The binder covered a largely hydrophobic patch on a PhnB-like domain-containing protein from Burkholderiaceae, where several strands lay beside a loop bearing a phenylalanine and a tryptophan. All structures here were computed rather than measured, so every effect on binding should be read as a prediction.

Target sequence: MRLEPYLYFNGRTEEALMFYQHAIGAETLSVLRFEDSPESVNATPEWKHKIMHSTFRIGSSIIMASDGVNAAPQVFSGFAIAIVADDDESGQRMFDALSVGGNVRMAWQPTFWSSGFGMISDKFGIPWIVSVMDDLGG

Starting minibinder, 93 residues: SITVRQFKRQLQPTFIAKFTAVEAQGPITKKNIREFKKFFLRIIRKAIKEAEDDGDDEDNKKKIKAFKKAEKLFIKFFDKNLSKNSGFRKKNQ

In silico complex, binder last:
Amino acid sequence: MRLEPYLYFNGRTEEALMFYQHAIGAETLSVLRFEDSPESVNATPEWKHKIMHSTFRIGSSIIMASDGVNAAPQVFSGFAIAIVADDDESGQRMFDALSVGGNVRMAWQPTFWSSGFGMISDKFGIPWIVSVMDDLGG
Amino acid sequence: SITVRQFKRQLQPTFIAKFTAVEAQGPITKKNIREFKKFFLRIIRKAIKEAEDDGDDEDNKKKIKAFKKAEKLFIKFFDKNLSKNSGFRKKNQ
């Protein structure tokens, strides 16, 4: 059994996939566009190139994403995606990259429990927590 | 008393929960900031007291030292980031 989040980007999934590839090393595993799906007969010229379904991987985690058929603006709230970085340098890099076009809630800095920690909402509104955890120490 | 590992593992999620709750309450007040500080100091000081009550063998002395260091680091972090400026950013409306 495994858990795989599904994120809806309302027309911006392709932009998000490219963004996460550059920002945090995400790997796109599959993409199905509306024009290549059973929904092709209902797709408008504007929407036919959008992503009906995709999967991508961050480290060992798989995330699903799509543009869906819902035209309402997306609001991402009530959750956060936490990244545990291998070291301070990689954590700083990912945090800075994810913050481009977004909103920094807590700037990257040492805290009283971690050598590096920060909180952001990225340019798509996804809430991220990036940290370096010393949780293998006793 | 809890281990240093258990202590560190509870601090991050607790901080996220309290920080997020303060963000959700609207404009930051001096009361919110004082209560935030009191909450974390109470947790850290309780850990110190419980470790001191367990005795003073070498392993326990190292644990007490680690918790006291965390208290100093929290006060430094709080003064730098939260008491002068909120450390909380105003969200777009």

At the start, the binder's first helix laid Leu11, Gln12, Phe15, Ile16 and Phe19 across the patch, and its Glu23 formed a salt bridge with target Arg105. Binder Phe40 in the second helix and Leu73, Phe74 and Phe77 in the third gathered around target Phe112. Every swap below was made in the binder and judged against the running best.

## Trial 1: R5N

The first-helix swap R5N ranked about level with the start and was not kept. Arg5 had rested against Gly137 and Gly138 at the target's C-terminus, whereas the shorter asparagine found no stable partner. Chain ends are often mobile, which may explain why this contact counted for little.

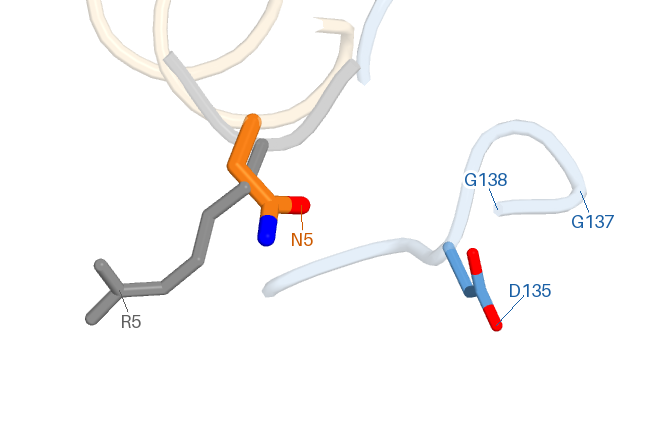
R5N, with the old side chain in gray, the new one in orange, and target Asp135, Gly137 and Gly138 in blue. These views use one predicted model apiece and draw its polar contacts as dashes; the text counts only contacts that most of the models share.

## Trial 2: F19L

F19L, also in the first helix, left the ranking essentially unchanged. The ring had lain against target Arg105, Met106 and Met119. Leucine only grazed the first two, and binder Ile16 parted from target Ile129. A smaller hydrophobic residue apparently sufficed, but the start remained the running best.

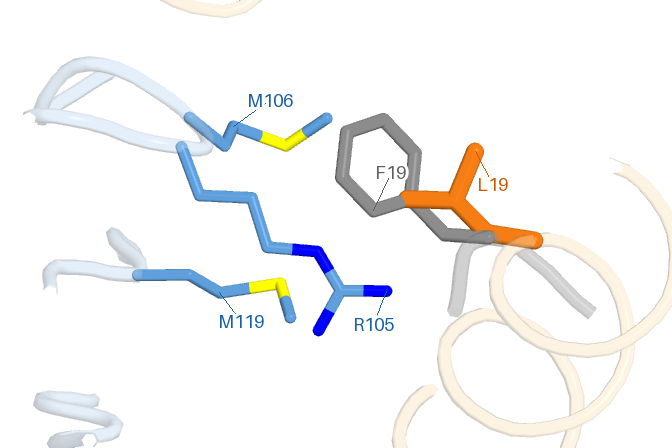
F19L beside target Arg105, Met106 and Met119.

## Trial 3: F36M, A70I, R89S

Together, F36M, A70I and R89S ranked far higher and became the running best. Second-helix position 36 had no stable target contact before or after. In the third helix, Ala70 had grazed target Phe112, while isoleucine made no lasting contact. Loop residue Arg89 had brushed target Val104, and serine lightly touched the stretch from Val104 to Ala107.

The binder also shifted on the target. Its Phe78 now met target Phe112, and its Phe88 lay against target Mets106's side of the patch, contacting that residue and forming a backbone-to-backbone hydrogen bond with target Ala107. Binder Phe15 left target Phe117, and binder Thr20 lost its hydrogen bond to target Arg105. The new seating may explain the gain, though no single swap can be credited.

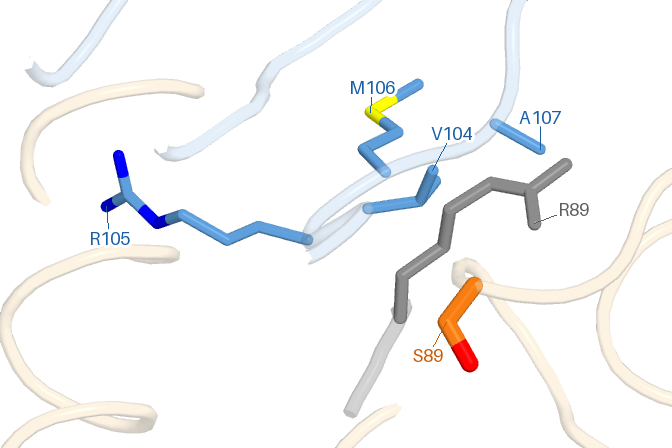
R89S near target Val104, Arg105, Met106 and Ala107, with the old binder laid onto the new pose.

## Trial 4: L11W, E23Q, N81L

The combination of L11W, E23Q and N81L was far inferior by the score and was dropped. Leu11 had contacted target Phe112 and Trp113, Glu23 had paired with target Arg105, and Asn81 had hydrogen-bonded to target Gln109. The variant could not be placed reliably, so its contacts were unknown. Added bulk, lost charge or the missing amide could each have contributed.

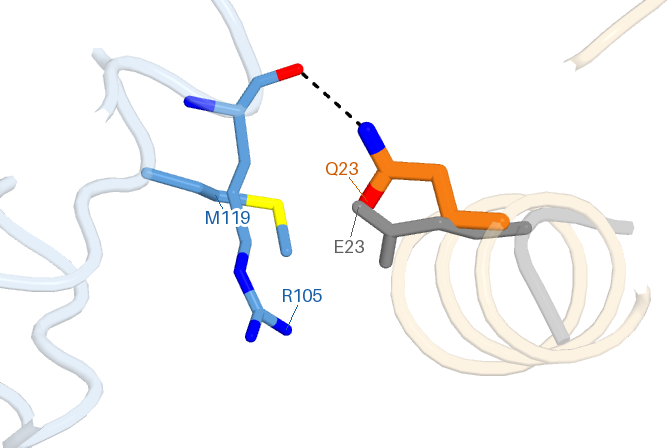
E23Q with target Arg105 and Met119.

## Trial 5: K8D, F15V, E23N

K8D, F15V and E23N, all in the first helix, were expected to reduce affinity greatly and were discarded. Lys8 had only brushed target Gly138, but Phe15 had nestled among target Met106, Phe112 and Trp113. No dependable binding arrangement emerged. Valine would fill less space than the ring, and asparagine cannot form a salt bridge with target Arg105, but these possible causes could not be separated.

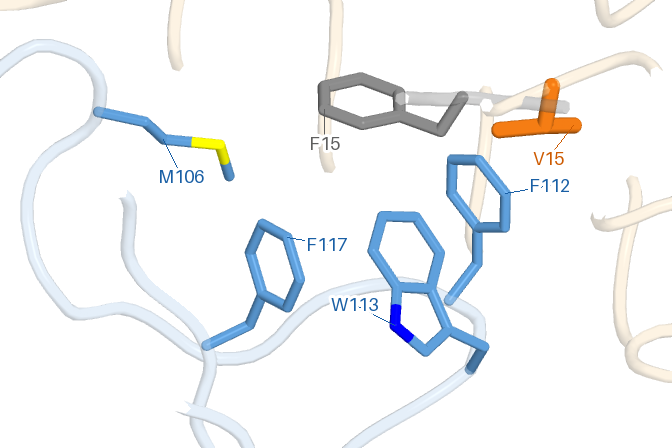
F15V among target Met106, Phe112, Trp113 and Phe117, with the variant laid onto the earlier design's pose.

## Trial 6: I2M

I2M made no appreciable difference to the ranking and was not carried forward. Neither side chain at this loop position near the binder's N-terminus engaged the target steadily.

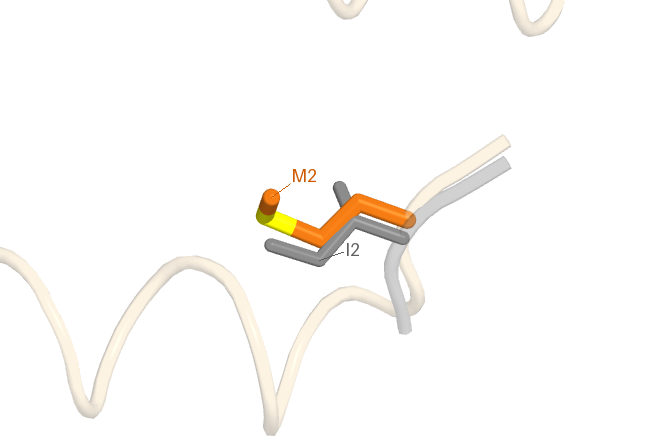
I2M, with no target residue close enough to be drawn.

## Trial 7: F88E

With F88E, the design ranked lower, so Phe88 stayed. Glutamate kept neither this loop residue's packing against target Met106 nor its backbone hydrogen bond to target Ala107, although binder Glu23 gained packing against target Arg105. The ring probably helped hold the loop where its backbone could pair with the target.

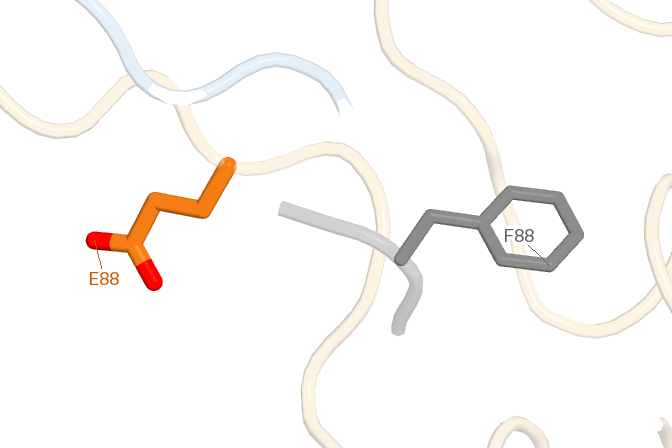
F88E, with the old binder laid onto the new pose and no target residue near enough to be drawn.

## Trial 8: L73F

The third-helix swap L73F was inferior by the score and was set aside. Leucine had contacted target Phe112, and phenylalanine reached target Pro110 and Thr111 as well. However, binder Phe15 lost touch with Phe112, suggesting that the larger ring disturbed the packing around that target residue.

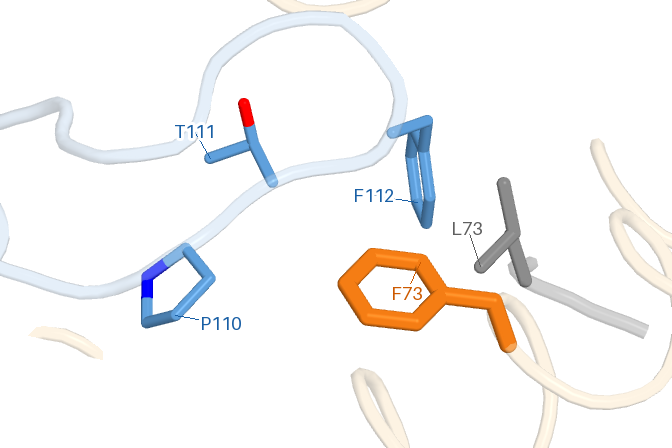
L73F against target Pro110, Thr111 and Phe112.

## Trial 9: N81M

N81M, in the third helix, was expected to reduce affinity and was not kept. Methionine still touched target Gln109 but lacked asparagine's hydrogen bond to it, and binder Phe19 lost contact with target Met106. The target's amide seemed better served by a polar partner.

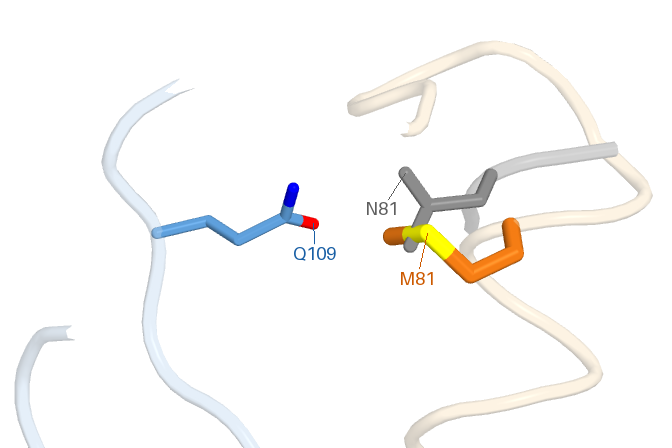
N81M beside target Gln109.

## Trial 10: Q12A

Q12A ranked alongside the running best, which stayed in place. From the first helix, glutamine had hydrogen-bonded to target Trp113 and leaned against both it and target Phe117. Alanine retained only the packing with Trp113. The hydrogen bond may have offered little over bonding to water.

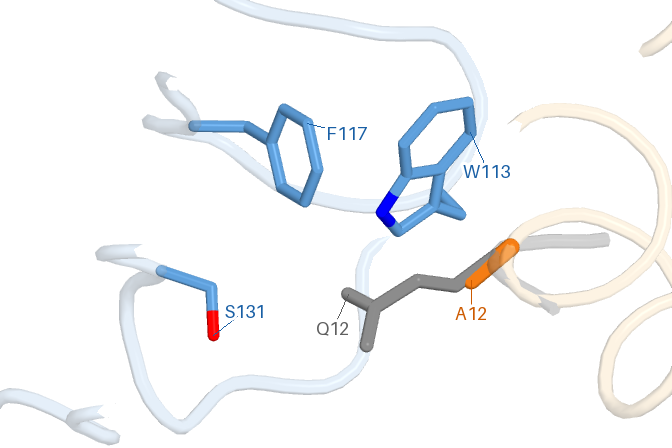
Q12A with target Trp113, Phe117 and Ser131.

## Trial 11: L11V

L11V ranked lower, and leucine was retained. Both side chains contacted target Phe112 and Trp113, but with valine, binder Gln12 no longer reached target Phe117. Valine is shorter and less favorable in helices, so it may have supported this part of the first helix less well.

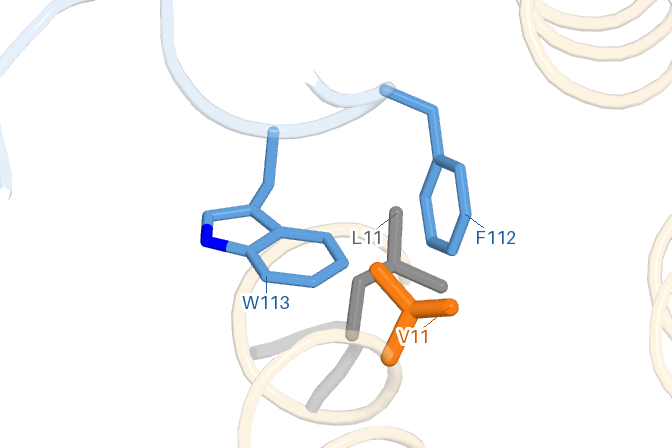
L11V against target Phe112 and Trp113.

## Trial 12: F74A

F74A was superior by the score and joined the running best. Alanine at this third-helix position still touched target Phe112, while binder Ile70 gained contact with that ring and binder Phe15 lost it. Removing a bulky side chain plausibly let the target's ring settle more comfortably against the third helix.

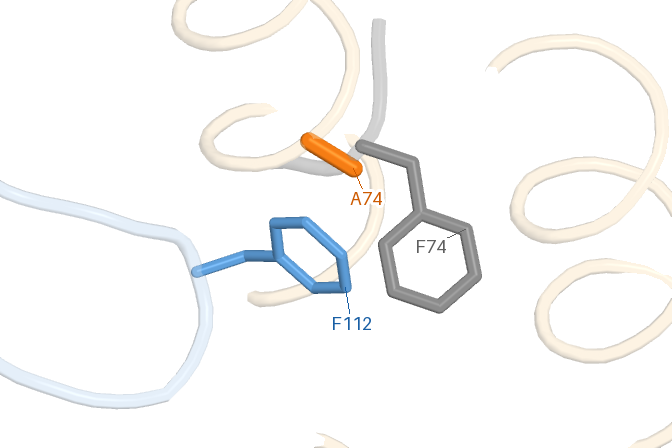
F74A beside target Phe112.

## Trial 13: Q12F, V22I, N81Q

The variant carrying Q12F, V22I and N81Q ranked lower and was dropped. Phe12 gave up the hydrogen bond to target Trp113 but extended its packing to target Ile129, and binder Ile16 reached target Met119. Position 22 stayed off the interface, while Gln81 preserved the hydrogen bond to target Gln109. These contacts did not clearly explain the decline, since Q12A had shed the same Trp113 bond harmlessly.

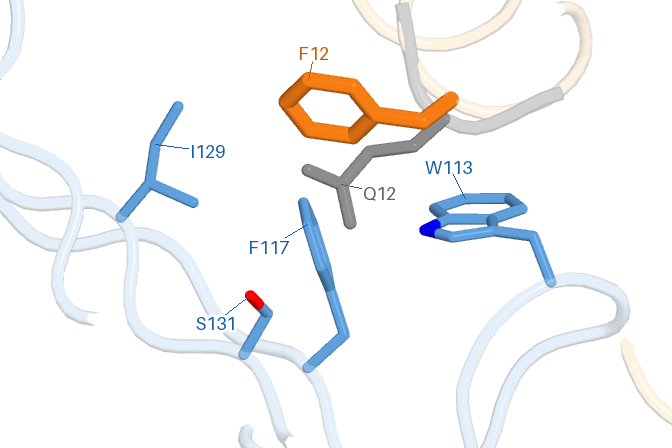
Q12F among target Trp113, Phe117, Ile129 and Ser131.

## Trial 14: F78S

F78S was expected to reduce affinity sharply and was discarded. The third-helix ring had pressed against target Phe112, whereas serine merely skimmed target Gln109. The binder shifted, bringing its Ile16 onto target Ile129 but pulling its Phe88 away from target Met106 and Ala107. Phe78 therefore appeared to support the seating first seen in trial 3.

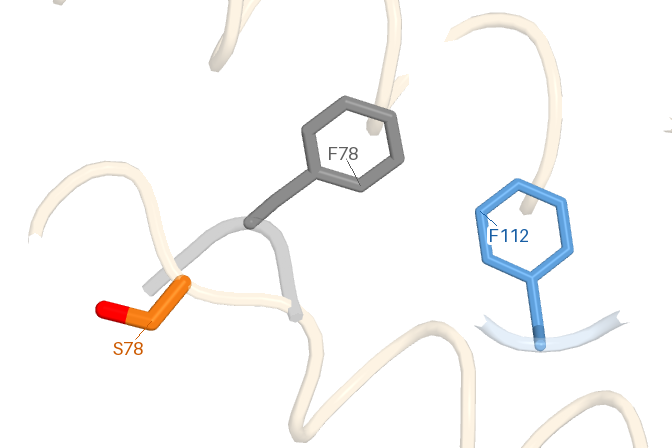
F78S with target Phe112.

## Trial 15: Q12M, S89N, K90L

Q12M, S89N and K90L together scored about the same as the running best and were not adopted. Met12 lay against target Trp113 and Phe117 without the hydrogen bond. Asn89 traded serine's light contacts for a hydrogen bond to target Asn103, and Leu90 lost lysine's faint touch on target Ala107. The backbone bond to Ala107 passed from binder Phe88 to Gly87. Binder Lys80 also bonded to target Gln109, while binder Phe19 left target Met106. Gains and losses may have balanced.

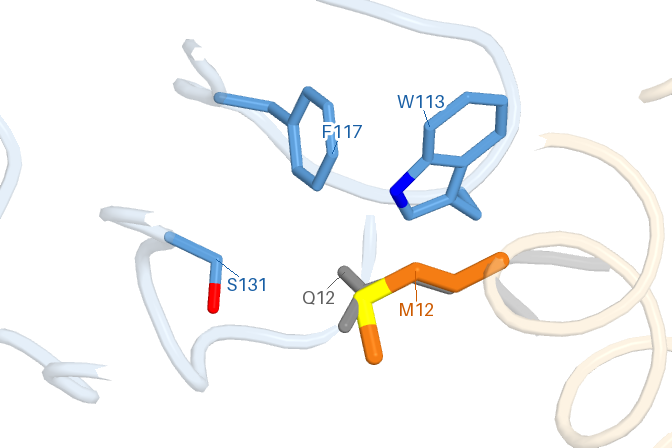
Q12M near target Trp113, Phe117 and Ser131.

## Trial 16: L73A

After L73A, predicted affinity was about the same, and Leu73 stayed. Alanine still contacted target Phe112, suggesting that leucine's extra carbons contributed little.

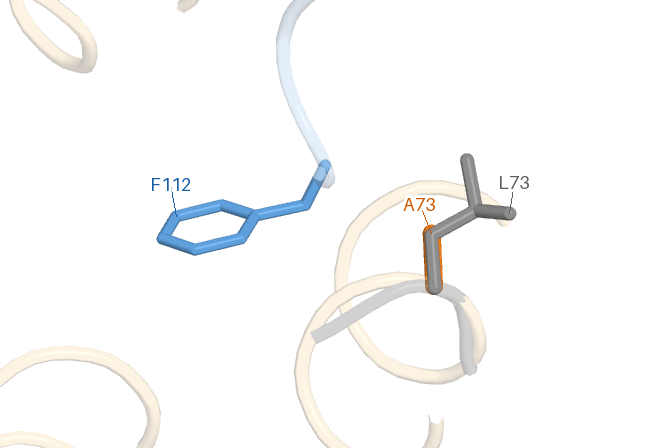
L73A beside target Phe112.

## Trial 17: L73K

L73K ranked roughly level with the running best and did not replace it. Lysine also lay against target Phe112, presumably through its hydrocarbon stem. Of the replacements here, only phenylalanine ranked lower, though it was tested while bulky Phe74 still stood next to it in the binder.

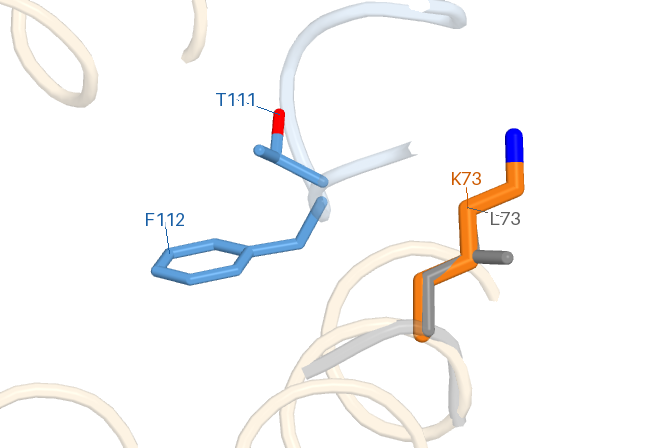
L73K with target Thr111 and Phe112.

## Trial 18: F77K

F77K ranked far lower and was rejected. From the third helix, Phe77 had spanned target Met106, Gln109, Thr111 and Phe112. Lysine instead hydrogen-bonded to target Gln109 and the backbone of target Pro110. Binder Asn81 lost its bond to Gln109, while binder Phe88 gained a backbone bond to it and binder Ile16 met target Ile129. The new polar contacts apparently could not replace a broad hydrophobic face.

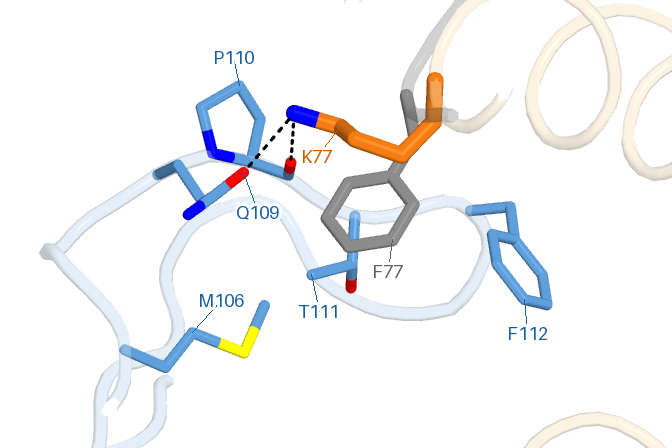
F77K among target Met106, Gln109, Pro110, Thr111 and Phe112.

## Trial 19: I70M

I70M left the score about where it was and was not retained. Methionine only grazed target Phe112, where isoleucine had made fuller contact. Meanwhile binder Ile44 reached that ring and binder Lys8 met target Trp113, perhaps compensating.

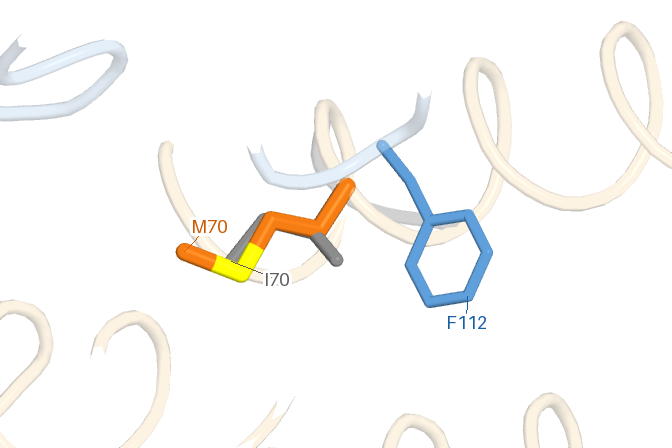
I70M near target Phe112.

## The final design

The overall best came from trial 12. It carried F36M, A70I, F74A and R89S, ranked far higher than the start, and had a confidently predicted interface.

Final sequence: SITVRQFKRQLQPTFIAKFTAVEAQGPITKKNIREMKKFFLRIIRKAIKEAEDDGDDEDNKKKIKAFKKIEKLAIKFFDKNLSKNSGFSKKNQ

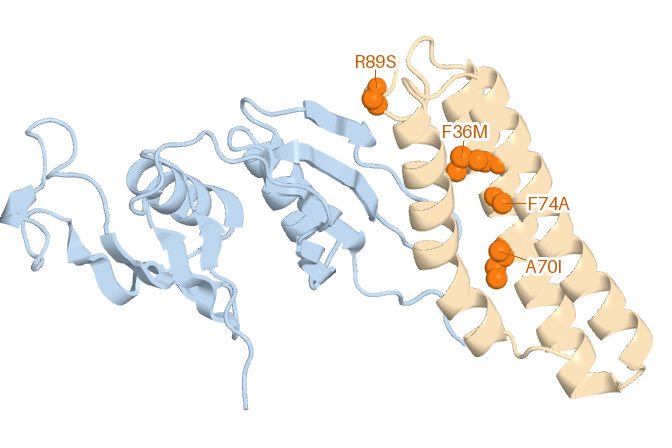
The final complex, with the target in pale blue, the binder in pale orange, and side chains that differ from the start as orange spheres.

## What this target wanted

The predictions favored a hydrophobic surface fitted around target Phe112, Trp113 and Met106. Single swaps supported phenylalanine at binder positions 77, 78 and 88, leucine over valine at 11, and asparagine at 81 as a hydrogen-bonding partner for target Gln109. Binder Phe15 and the salt bridge from Glu23 to target Arg105 also seemed worth preserving, although both were changed only alongside other residues.

Around target Phe112, fit appeared to matter more than size. The predictions preferred alanine to phenylalanine at binder position 74 and accepted leucine, alanine or lysine at 73. They favored Met36, Ile70 and Ser89 as a set, and tolerated smaller side chains at 5, 12 and 19. The changes to avoid were polar or charged replacements for the binder's rings at 77, 78 and 88, and additional aromatic bulk at 73 and 74.